# Designing a minibinder against a Tatumella lipoprotein

The target was a putative T6SS immunity periplasmic lipoprotein from Tatumella.

Target sequence: MIKHTLLCVPVLLTGCCGPGDRLPEIRYAQVNLSGKLPCITYAVSQGDHISAVQIASESSEGRAFFRFFTEDPPFPKKGQCLPLFEYPFKSAMSYSVYYSIYNINNPETFEVKARFTLSDQK

Starting binder: QNSNGSEEVEVRLPVYFKDKKGRELKATFFLEYPATMSDEDIEREVQEFIERIKEQLSPKQLLGEEVN

Predicted complex (target, then binder):
């Protein structure tokens, strides 16, 4: 923790930066790399849906892929790989993937994080 | 070769938005920048990321204060 400027977020974008929102909950996914594409899974609860996704390559700065799902969001199913939205993963690179999850039965949000490195050889 | 690569600045950008049914949602983005990057450059990169967000979300969806 180095920074004195963590609060550079524009006020107009947020509804509230109240003291009750201390830290977002992060849950770590499991990643299976045995196939051609990563298979990312987590402990899905009934009612979970994906409201946003962020995919960033650790080899280049500034070009994160992201998408918001404001209609017909994906509802992950227990035991199924989370969708990758046709992101063009390259071999021999490291990635971080975040899924923003909202549960319709309990209005809580959390982030599901996966981090992995793809092999150079196939 | 010297002390680079170990220190990073993390910017956490919470985004509050509404879906098409008016449900309030939150997505938190985690942006990492080299500590050697100036504060001005980091602010510019964060602002550009915000502009990309605005390209995906309509103005009605991006407001966190819409009363139903």
């Amino acid at each position: 923790m180095i920074k004195h400027t963590l609060l550079c977020v524009p006020v107009l974008l947020t509804g509230c930066c109240g003291p009750g929102d201390r830290l977002p909950e992060i849950r770590y996914a499991q990643v299976n790399l045995s196939g051609k594409l990563p298979c990312i899974t987590y402990a899905v609860s009934q009612g979970d849906h994906i409201s946003a996704v962020q995919i960033a390559s650790e080899s280049s700065e500034g070009r994160a892929f992201f998408r918001f799902f404001t209609e017909d969001p994906p509802f992950p199913k227990k035991g199924q790989c989370l969708p990758l939205f046709e992101y063009p993963f390259k071999s021999a690179m490291s990635y971080s993937v975040y899924y923003s999850i909202y549960n319709i039965n309990n209005p809580e949000t959390f982030e599901v994080k996966a981090r992995f490195t793809l092999s150079d050889q196939k | 070769q010297n002390s680079n690569g170990s220190e990073e600045v993390e910017v956490r950008l919470p985004v509050y938005f509404k879906d098409k049914k008016g449900r309030e949602l939150k997505a938190t983005f985690f942006l990492e920048y080299p500590a050697t990057m100036s504060d001005e450059d980091i602010e510019r990169e964060v602002q550009e990321f915000i502009e990309r967000i605005k390209e995906q979300l309509s103005p009605k969806q991006l407001l966190g204060e819409e009363v139903n």

All structures and outcomes here were computed, not measured, and real binding may differ from these predictions.

## 1. Positions 19, 20, 34 and 52

The binder received tyrosine in place of Asp19 and Lys20, lysine in place of Pro34 and glutamine in place of Arg52. Asp19 had touched target Thr70, Lys20 had shared a backbone hydrogen bond with it, and Arg52 had bonded to the backbone of target Ala64. Pro34 had no lasting contact.

The candidate was predicted to bind far worse than the starting design. It had no reliable pose, leaving the cause unresolved.

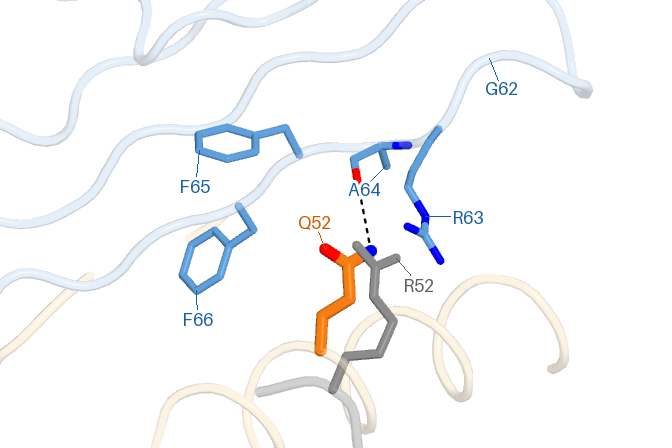
Glutamine in place of binder Arg52 near target Arg63, Ala64 and Phe66, with the old side chain gray, the new one orange and the target blue. Dashes in these pictures mark polar contacts in a single prediction; only those that persist from model to model count as bonds in the text.

## 2. Positions 15, 25, 26 and 61

Glycine went in place of binder Val15 and Gln61, proline in place of Leu25 and alanine in place of Lys26. These had contacted target Phe68, Thr70, Tyr102 and Asp21, respectively.

Predicted binding was severely impaired, and no dependable pose emerged. Glycine and proline both suit β-strands poorly, so the changes at 15 and 25 may have undermined the binder's sheet.

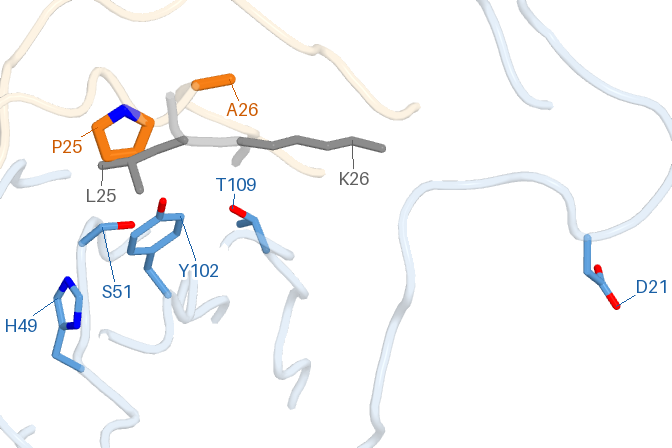
Proline and alanine in place of binder Leu25 and Lys26, with target Asp21 and Tyr102.

## 3. Positions 18, 30 and 39

This candidate had threonine in place of Lys18, tyrosine in place of Phe30 and lysine in place of Asp39. Phe30, on the second strand, had lain against target Pro24, Ile26, Tyr98 and Glu111; the others only grazed the target.

Predicted binding was essentially unchanged, and the starting design remained the current lead. In a shifted pose, Tyr30 kept those contacts except Pro24, along with a backbone hydrogen bond to target Gln54. The site apparently tolerated a hydroxyl on the ring.

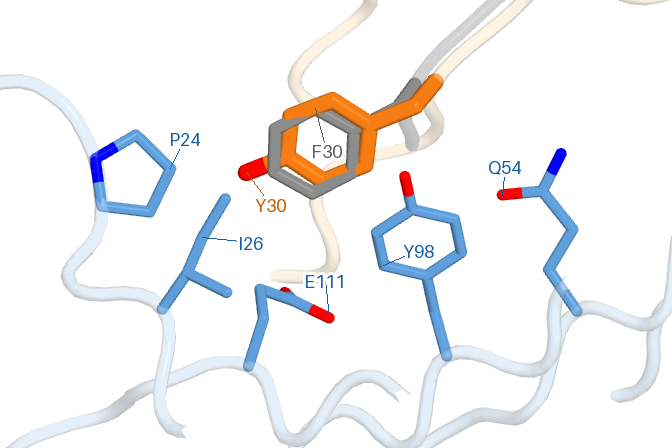
Tyrosine in place of binder Phe30, with target Pro24, Ile26, Gln54, Tyr98 and Glu111.

## 4. Positions 12, 39 and 56

Isoleucine was put in place of binder Arg12 and Gln56, and methionine in place of Asp39. Arg12 had touched target Leu23 and Pro24, while Gln56, in the helix, had hydrogen-bonded to the backbone of target Phe66 and Phe68.

The substitutions were predicted to impair binding. Ile12 gained a backbone bond with target Leu7, but Ile56 offered only nonpolar contact. Losing the glutamine's hydrogen bonds may have outweighed the gain.

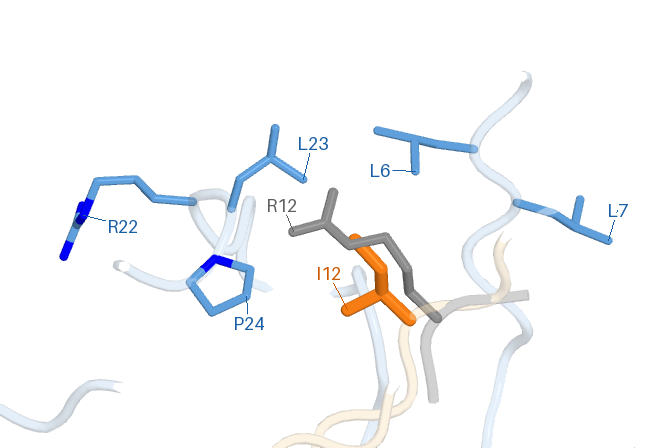
Isoleucine in place of binder Arg12, with target Leu6, Leu7, Leu23 and Pro24.

## 5. Positions 8, 32 and 53

Here the binder had lysine in place of Glu8, leucine in place of Glu32 and valine in place of Ile53. Only Ile53 had touched the target consistently, at Phe66 and Phe68.

Predicted to bind better, this candidate became the current lead. Val53 still met both rings, and Lys8 and Leu32 brushed target Glu61. Removing two negative charges near that glutamate may have helped, though no substitution was tested alone.

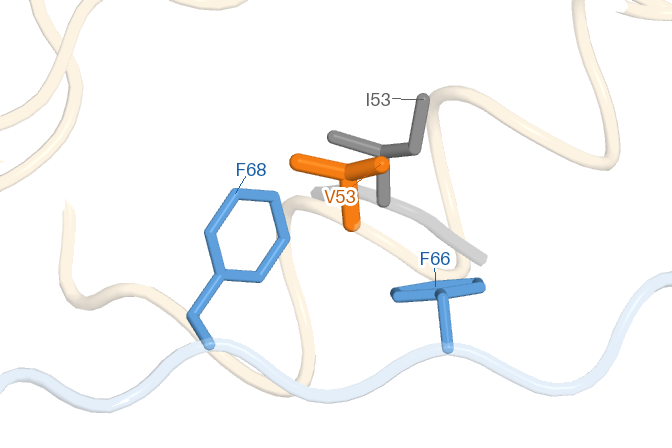
Valine in place of binder Ile53, with target Phe66 and Phe68.

## 6. Positions 9, 17, 29 and 50

Tryptophan was introduced in place of binder Phe17 and Phe29, serine in place of Val9 and proline in place of Ile50. Phe17 had rested on target Ser51, Phe68 and Thr70, and Phe29 on target Gln54, Phe66 and Phe68. The other two lacked stable contacts.

The prediction was for far worse binding, with no trustworthy pose. The larger rings may have crowded the interface, or proline may have broken the helix.

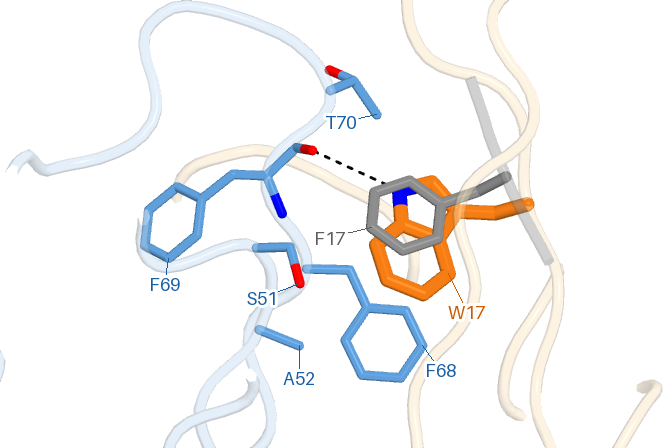
Tryptophan in place of binder Phe17, with target Ser51, Phe68 and Thr70.

## 7. Positions 12, 17, 30 and 66

The candidate carried phenylalanine in place of Arg12, histidine in place of Phe17 and Phe30, and arginine in place of Glu66. Arg12 had touched target Leu23, both phenylalanines had been interface residues, and Glu66 had no regular partner.

Binding was predicted to be greatly impaired. His30 hydrogen-bonded to target Glu111, but His17 disengaged, and binder residues 19 and 20 lost target Thr70. Smaller, polar rings were probably poor stand-ins for phenylalanine.

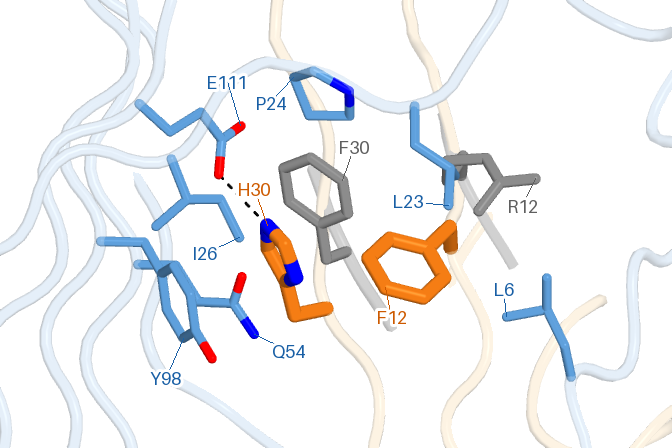
Histidine and phenylalanine in place of binder Phe30 and Arg12, with target Leu23, Pro24, Tyr98 and Glu111.

## 8. Positions 12, 17 and 52

Phenylalanine again stood in place of binder Arg12, now with methionine in place of Phe17 and glutamate in place of Arg52. Arg52 had bonded to target Ala64 while lying close to the like charge of target Arg63.

This combination was predicted to bind much worse. Glu52 formed a salt bridge with Arg63 but lost the Ala64 bond, and Met17 missed target Ser51 as the pose shifted. The new charge pair apparently could not offset the losses.

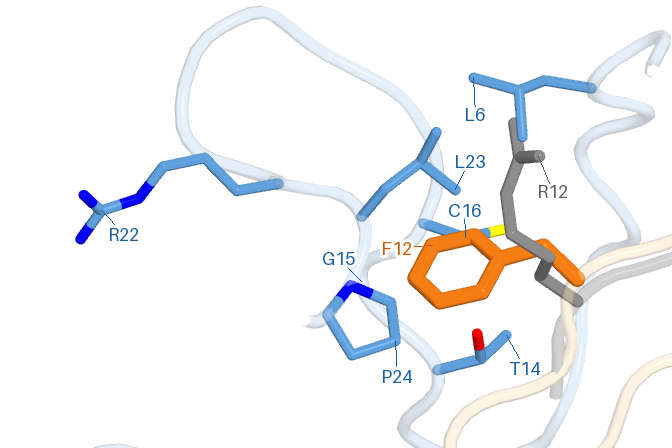
Phenylalanine in place of binder Arg12, with target Arg22, Leu23 and Pro24.

## 9. Positions 14, 20, 24 and 43

The binder took alanine in place of Pro14, glycine in place of Lys20, lysine in place of Glu24 and arginine in place of Glu43. Only Lys20 had substantial contacts, including a backbone bond with target Thr70 and a salt bridge with target Glu71.

The set was predicted to improve binding and was carried forward. The pose shifted, and Gly20 kept only the backbone bond. Glycine may have eased the loop, or alanine regularized the first strand; the contacts alone did not explain the gain.

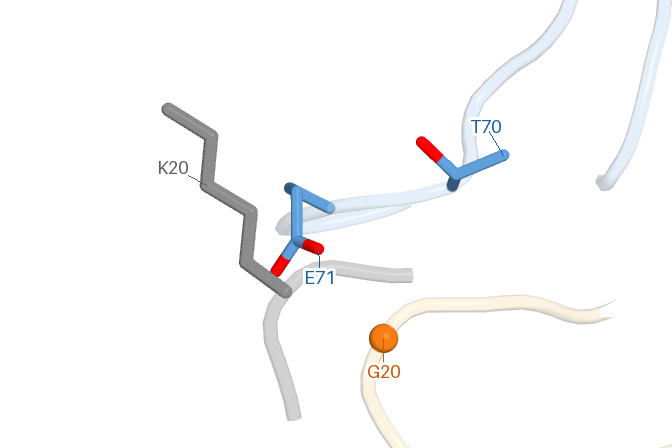
Glycine in place of binder Lys20, with target Thr70 and Glu71.

## 10. Positions 17, 30, 56 and 66

This candidate had tryptophan in place of Phe17, leucine in place of Phe30 and Glu66, and glycine in place of Gln56. Glu66 had merely skimmed target Gly18 and Pro19, whereas the others had contacted target Phe68 or Tyr98.

Far worse binding was predicted, without a credible pose. Altering both aromatic contacts and the glutamine's hydrogen bonds together probably removed too much support.

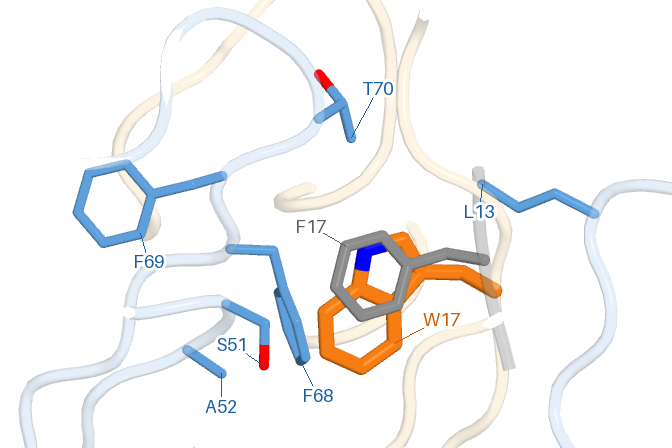
Tryptophan in place of binder Phe17, with target Ser51, Ala52, Phe68 and Thr70.

## 11. Positions 17, 66 and 68

Lysine went in place of binder Phe17, proline in place of Glu66 and leucine in place of Asn68. Of these, only Phe17 had sat firmly against the target.

The changes were predicted to impair binding sharply. Lys17 made no lasting contact, and the adjoining loop lost target Thr70. A charged chain likely could not replace a ring beside target Phe68, although proline may also have disturbed the third strand.

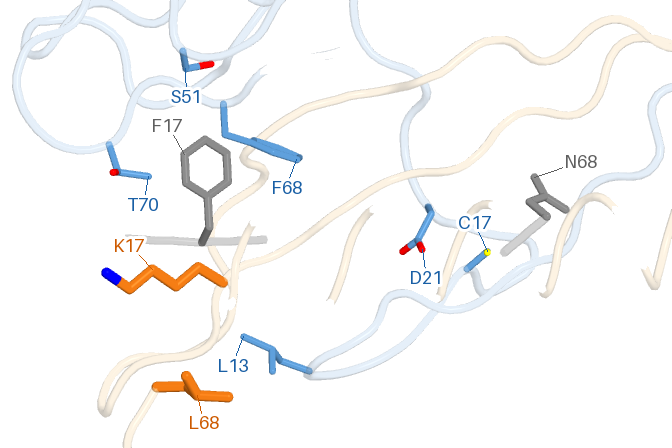
Lysine and leucine in place of binder Phe17 and Asn68, with target Ser51, Phe68 and Thr70.

## 12. Positions 48 and 65

The substitutions were lysine in place of binder Glu48 and tyrosine in place of Glu65. Glu48 had formed a salt bridge with target Arg63; Glu65 had no consistent contact.

The candidate was predicted to bind better and became the current lead. Neither new residue engaged the target steadily, so the contacts gave no explanation. The salt bridge was evidently dispensable.

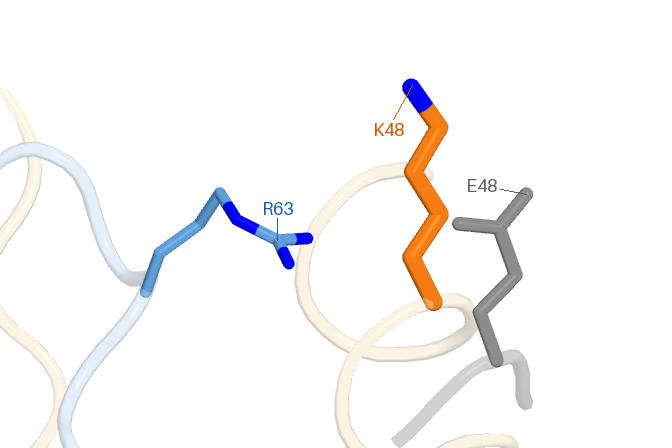
Lysine in place of binder Glu48, with target Arg63.

## 13. Positions 8, 57 and 66

Arginine was put in place of binder Lys8, isoleucine in place of Leu57 and tyrosine in place of Glu66. Lys8 had grazed target Glu58, Leu57 had leaned on target Phe68, and Glu66 had no stable partner.

Worse binding was predicted, although the same contacts persisted. The reason was unclear; β-branched isoleucine may have fitted less well just after the helix.

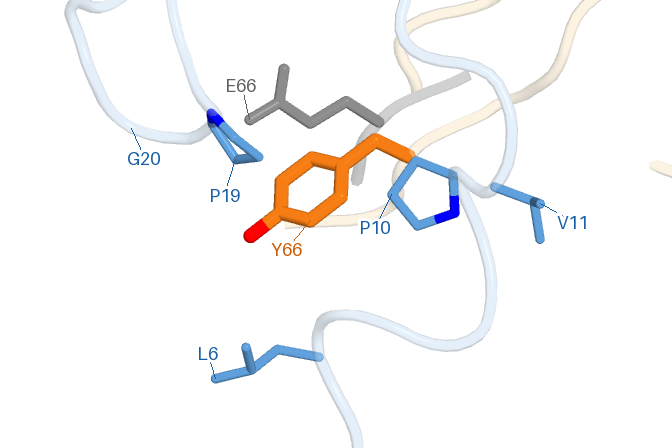
Tyrosine in place of binder Glu66, with target Pro10, Val11, Pro19 and Gly20.

## 14. Positions 17, 23 and 30

The binder received leucine in place of Phe17, valine in place of Arg23 and proline in place of Phe30. Arg23 had touched target Tyr102, and each phenylalanine had spanned several target residues.

The candidate was predicted to bind far worse. Val23 still reached Tyr102, but Leu17 met only target Phe68, and Pro30 lost target Pro24 and Ile26. Hydrophobicity without a broad ring seemed insufficient.

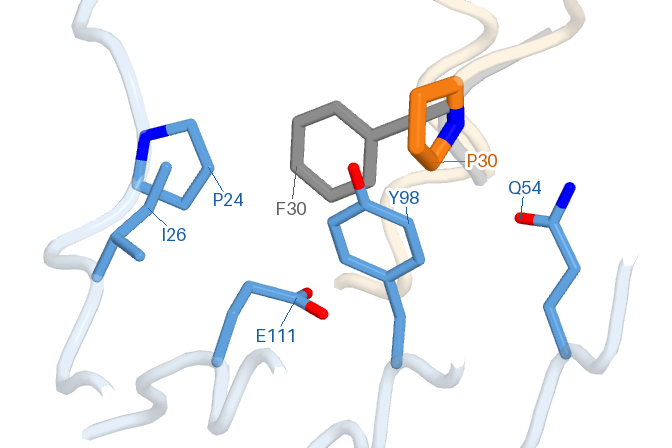
Proline in place of binder Phe30, with target Pro24, Ile26, Gln54 and Tyr98.

## 15. Positions 15, 29, 32 and 49

Tryptophan stood in place of binder Val15 and Phe29, aspartate in place of Leu32 and histidine in place of Phe49. Leu32 had brushed target Glu61 and Gly62; the rest had surrounded target Phe66 and Phe68.

Predicted binding was heavily impaired. Trp29 additionally reached target Ala52, but the pose shifted and binder Arg52 lost target Ala64 and Phe66. The added bulk may have displaced the helix.

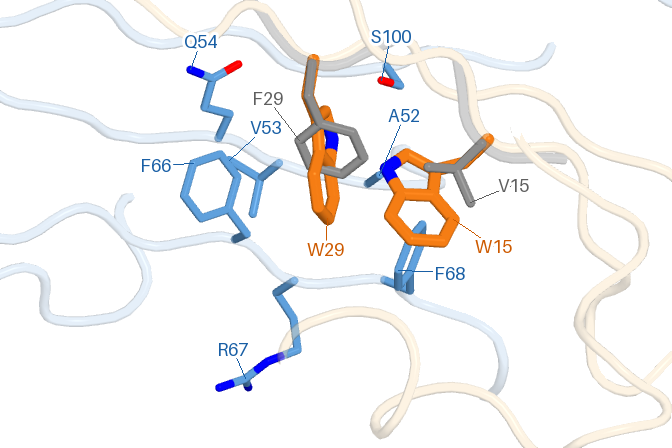
Tryptophan in place of binder Phe29 and Val15, with target Ala52, Gln54, Phe66 and Phe68.

## 16. Positions 52, 56 and 65

This candidate had histidine in place of Arg52 and alanine in place of Gln56 and Tyr65. Arg52 and Gln56 had bonded to the target backbone, while Tyr65 had no regular contact.

It was predicted to bind worse. His52 and Ala56 still touched target Phe66, but the hydrogen bonds vanished and the pose moved. Those bonds probably helped position the helix.

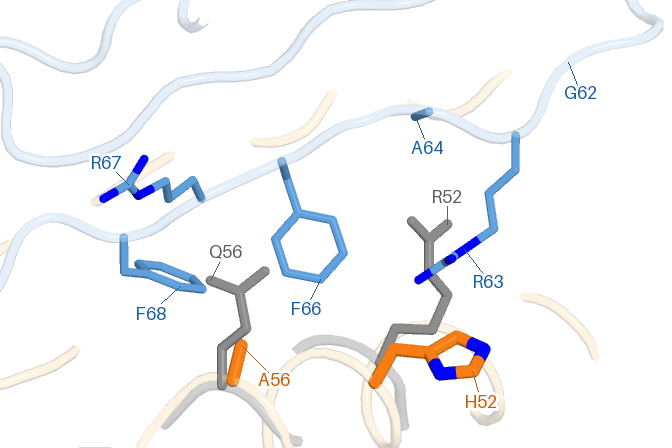
Alanine and histidine in place of binder Gln56 and Arg52, with target Ala64, Phe66 and Phe68.

## 17. Positions 25 and 30

Tryptophan went in place of binder Leu25, which had touched target Tyr102, and leucine in place of Phe30, which had covered target Pro24, Ile26 and Tyr98.

The pair was predicted to impair binding greatly. Trp25 added target His49, but Leu30 only skimmed target Gln54 and Tyr98, and binder Thr28 lost its backbone bond to target Glu111. Leucine likely underfilled the site, though tryptophan may have contributed to the shifted pose.

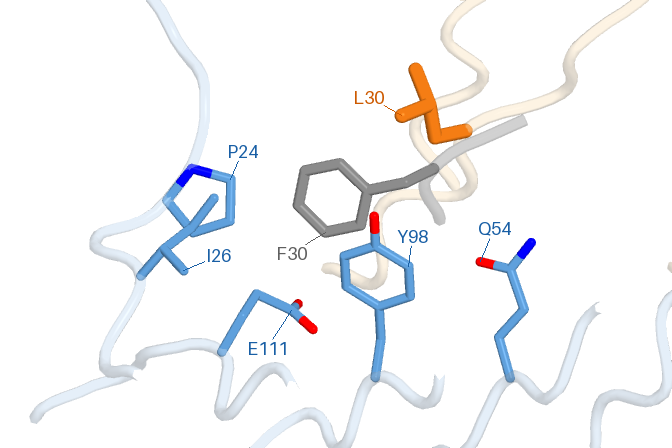
Leucine in place of binder Phe30, with target Pro24, Ile26, Gln54 and Tyr98.

## 18. Positions 57 and 65

The binder had proline in place of Leu57, a neighbor of target Phe68, and isoleucine in place of Tyr65, which lacked a stable contact.

Much worse binding was predicted. Pro57 still touched Phe68, but binder Gln56 lost its bonds to the target backbone. Proline plausibly distorted the end of the helix.

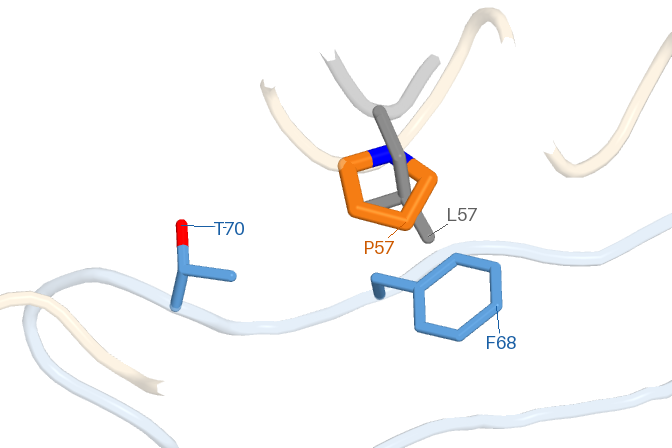
Proline in place of binder Leu57, with target Phe68 and Thr70.

## The final design

Candidate 12 was the best overall, combining the substitutions of candidates 5, 9 and 12. It was predicted to bind far better than the starting design, with a confidently modelled interface.

Final sequence: QNSNGSEKVEVRLAVYFKDGKGRKLKATFFLLYPATMSDEDIRREVQKFIERVKEQLSPKQLLGYEVN

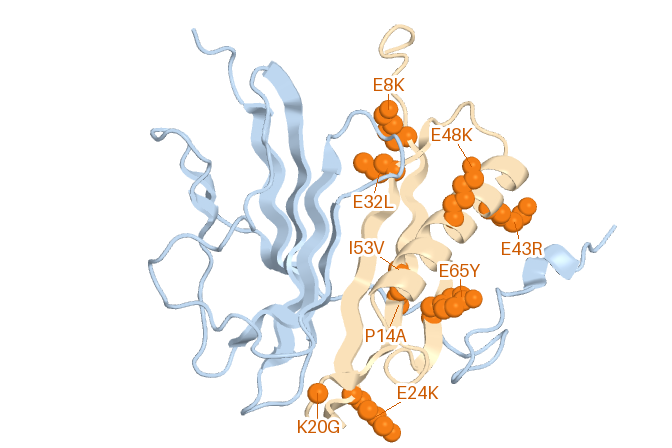
The final complex, with the target pale blue, the binder pale orange and side chains that differ from the start as orange spheres.

## What the predictions favored

The predictions favored a hydrophobic surface around target Phe66 and Phe68, supplied by binder Val15, Phe17, Phe29, Phe49, Val53 and Leu57. Phenylalanine was preferred at 17, where every replacement came in a much poorer candidate. Position 30 favored phenylalanine or tyrosine against target Ile26 and Tyr98. Binder Arg23 and Leu25 covered target Tyr102.

Hydrogen bonds framed this surface. Binder Arg52 and Gln56 supplied long polar side chains that reached the target backbone, and Gln61 bonded to target Thr70. The binder's backbone at 20, 28 and 30 engaged target Thr70, Glu111 and Gln54, respectively.

The predictions disfavored tryptophan at the central contacts, nonaromatic or histidine replacements at 17 and 30, and proline in the strands or helix or just after it. Salt bridges to target Arg63 and Glu71 appeared unnecessary. Because substitutions came in groups, these preferences remained inferences.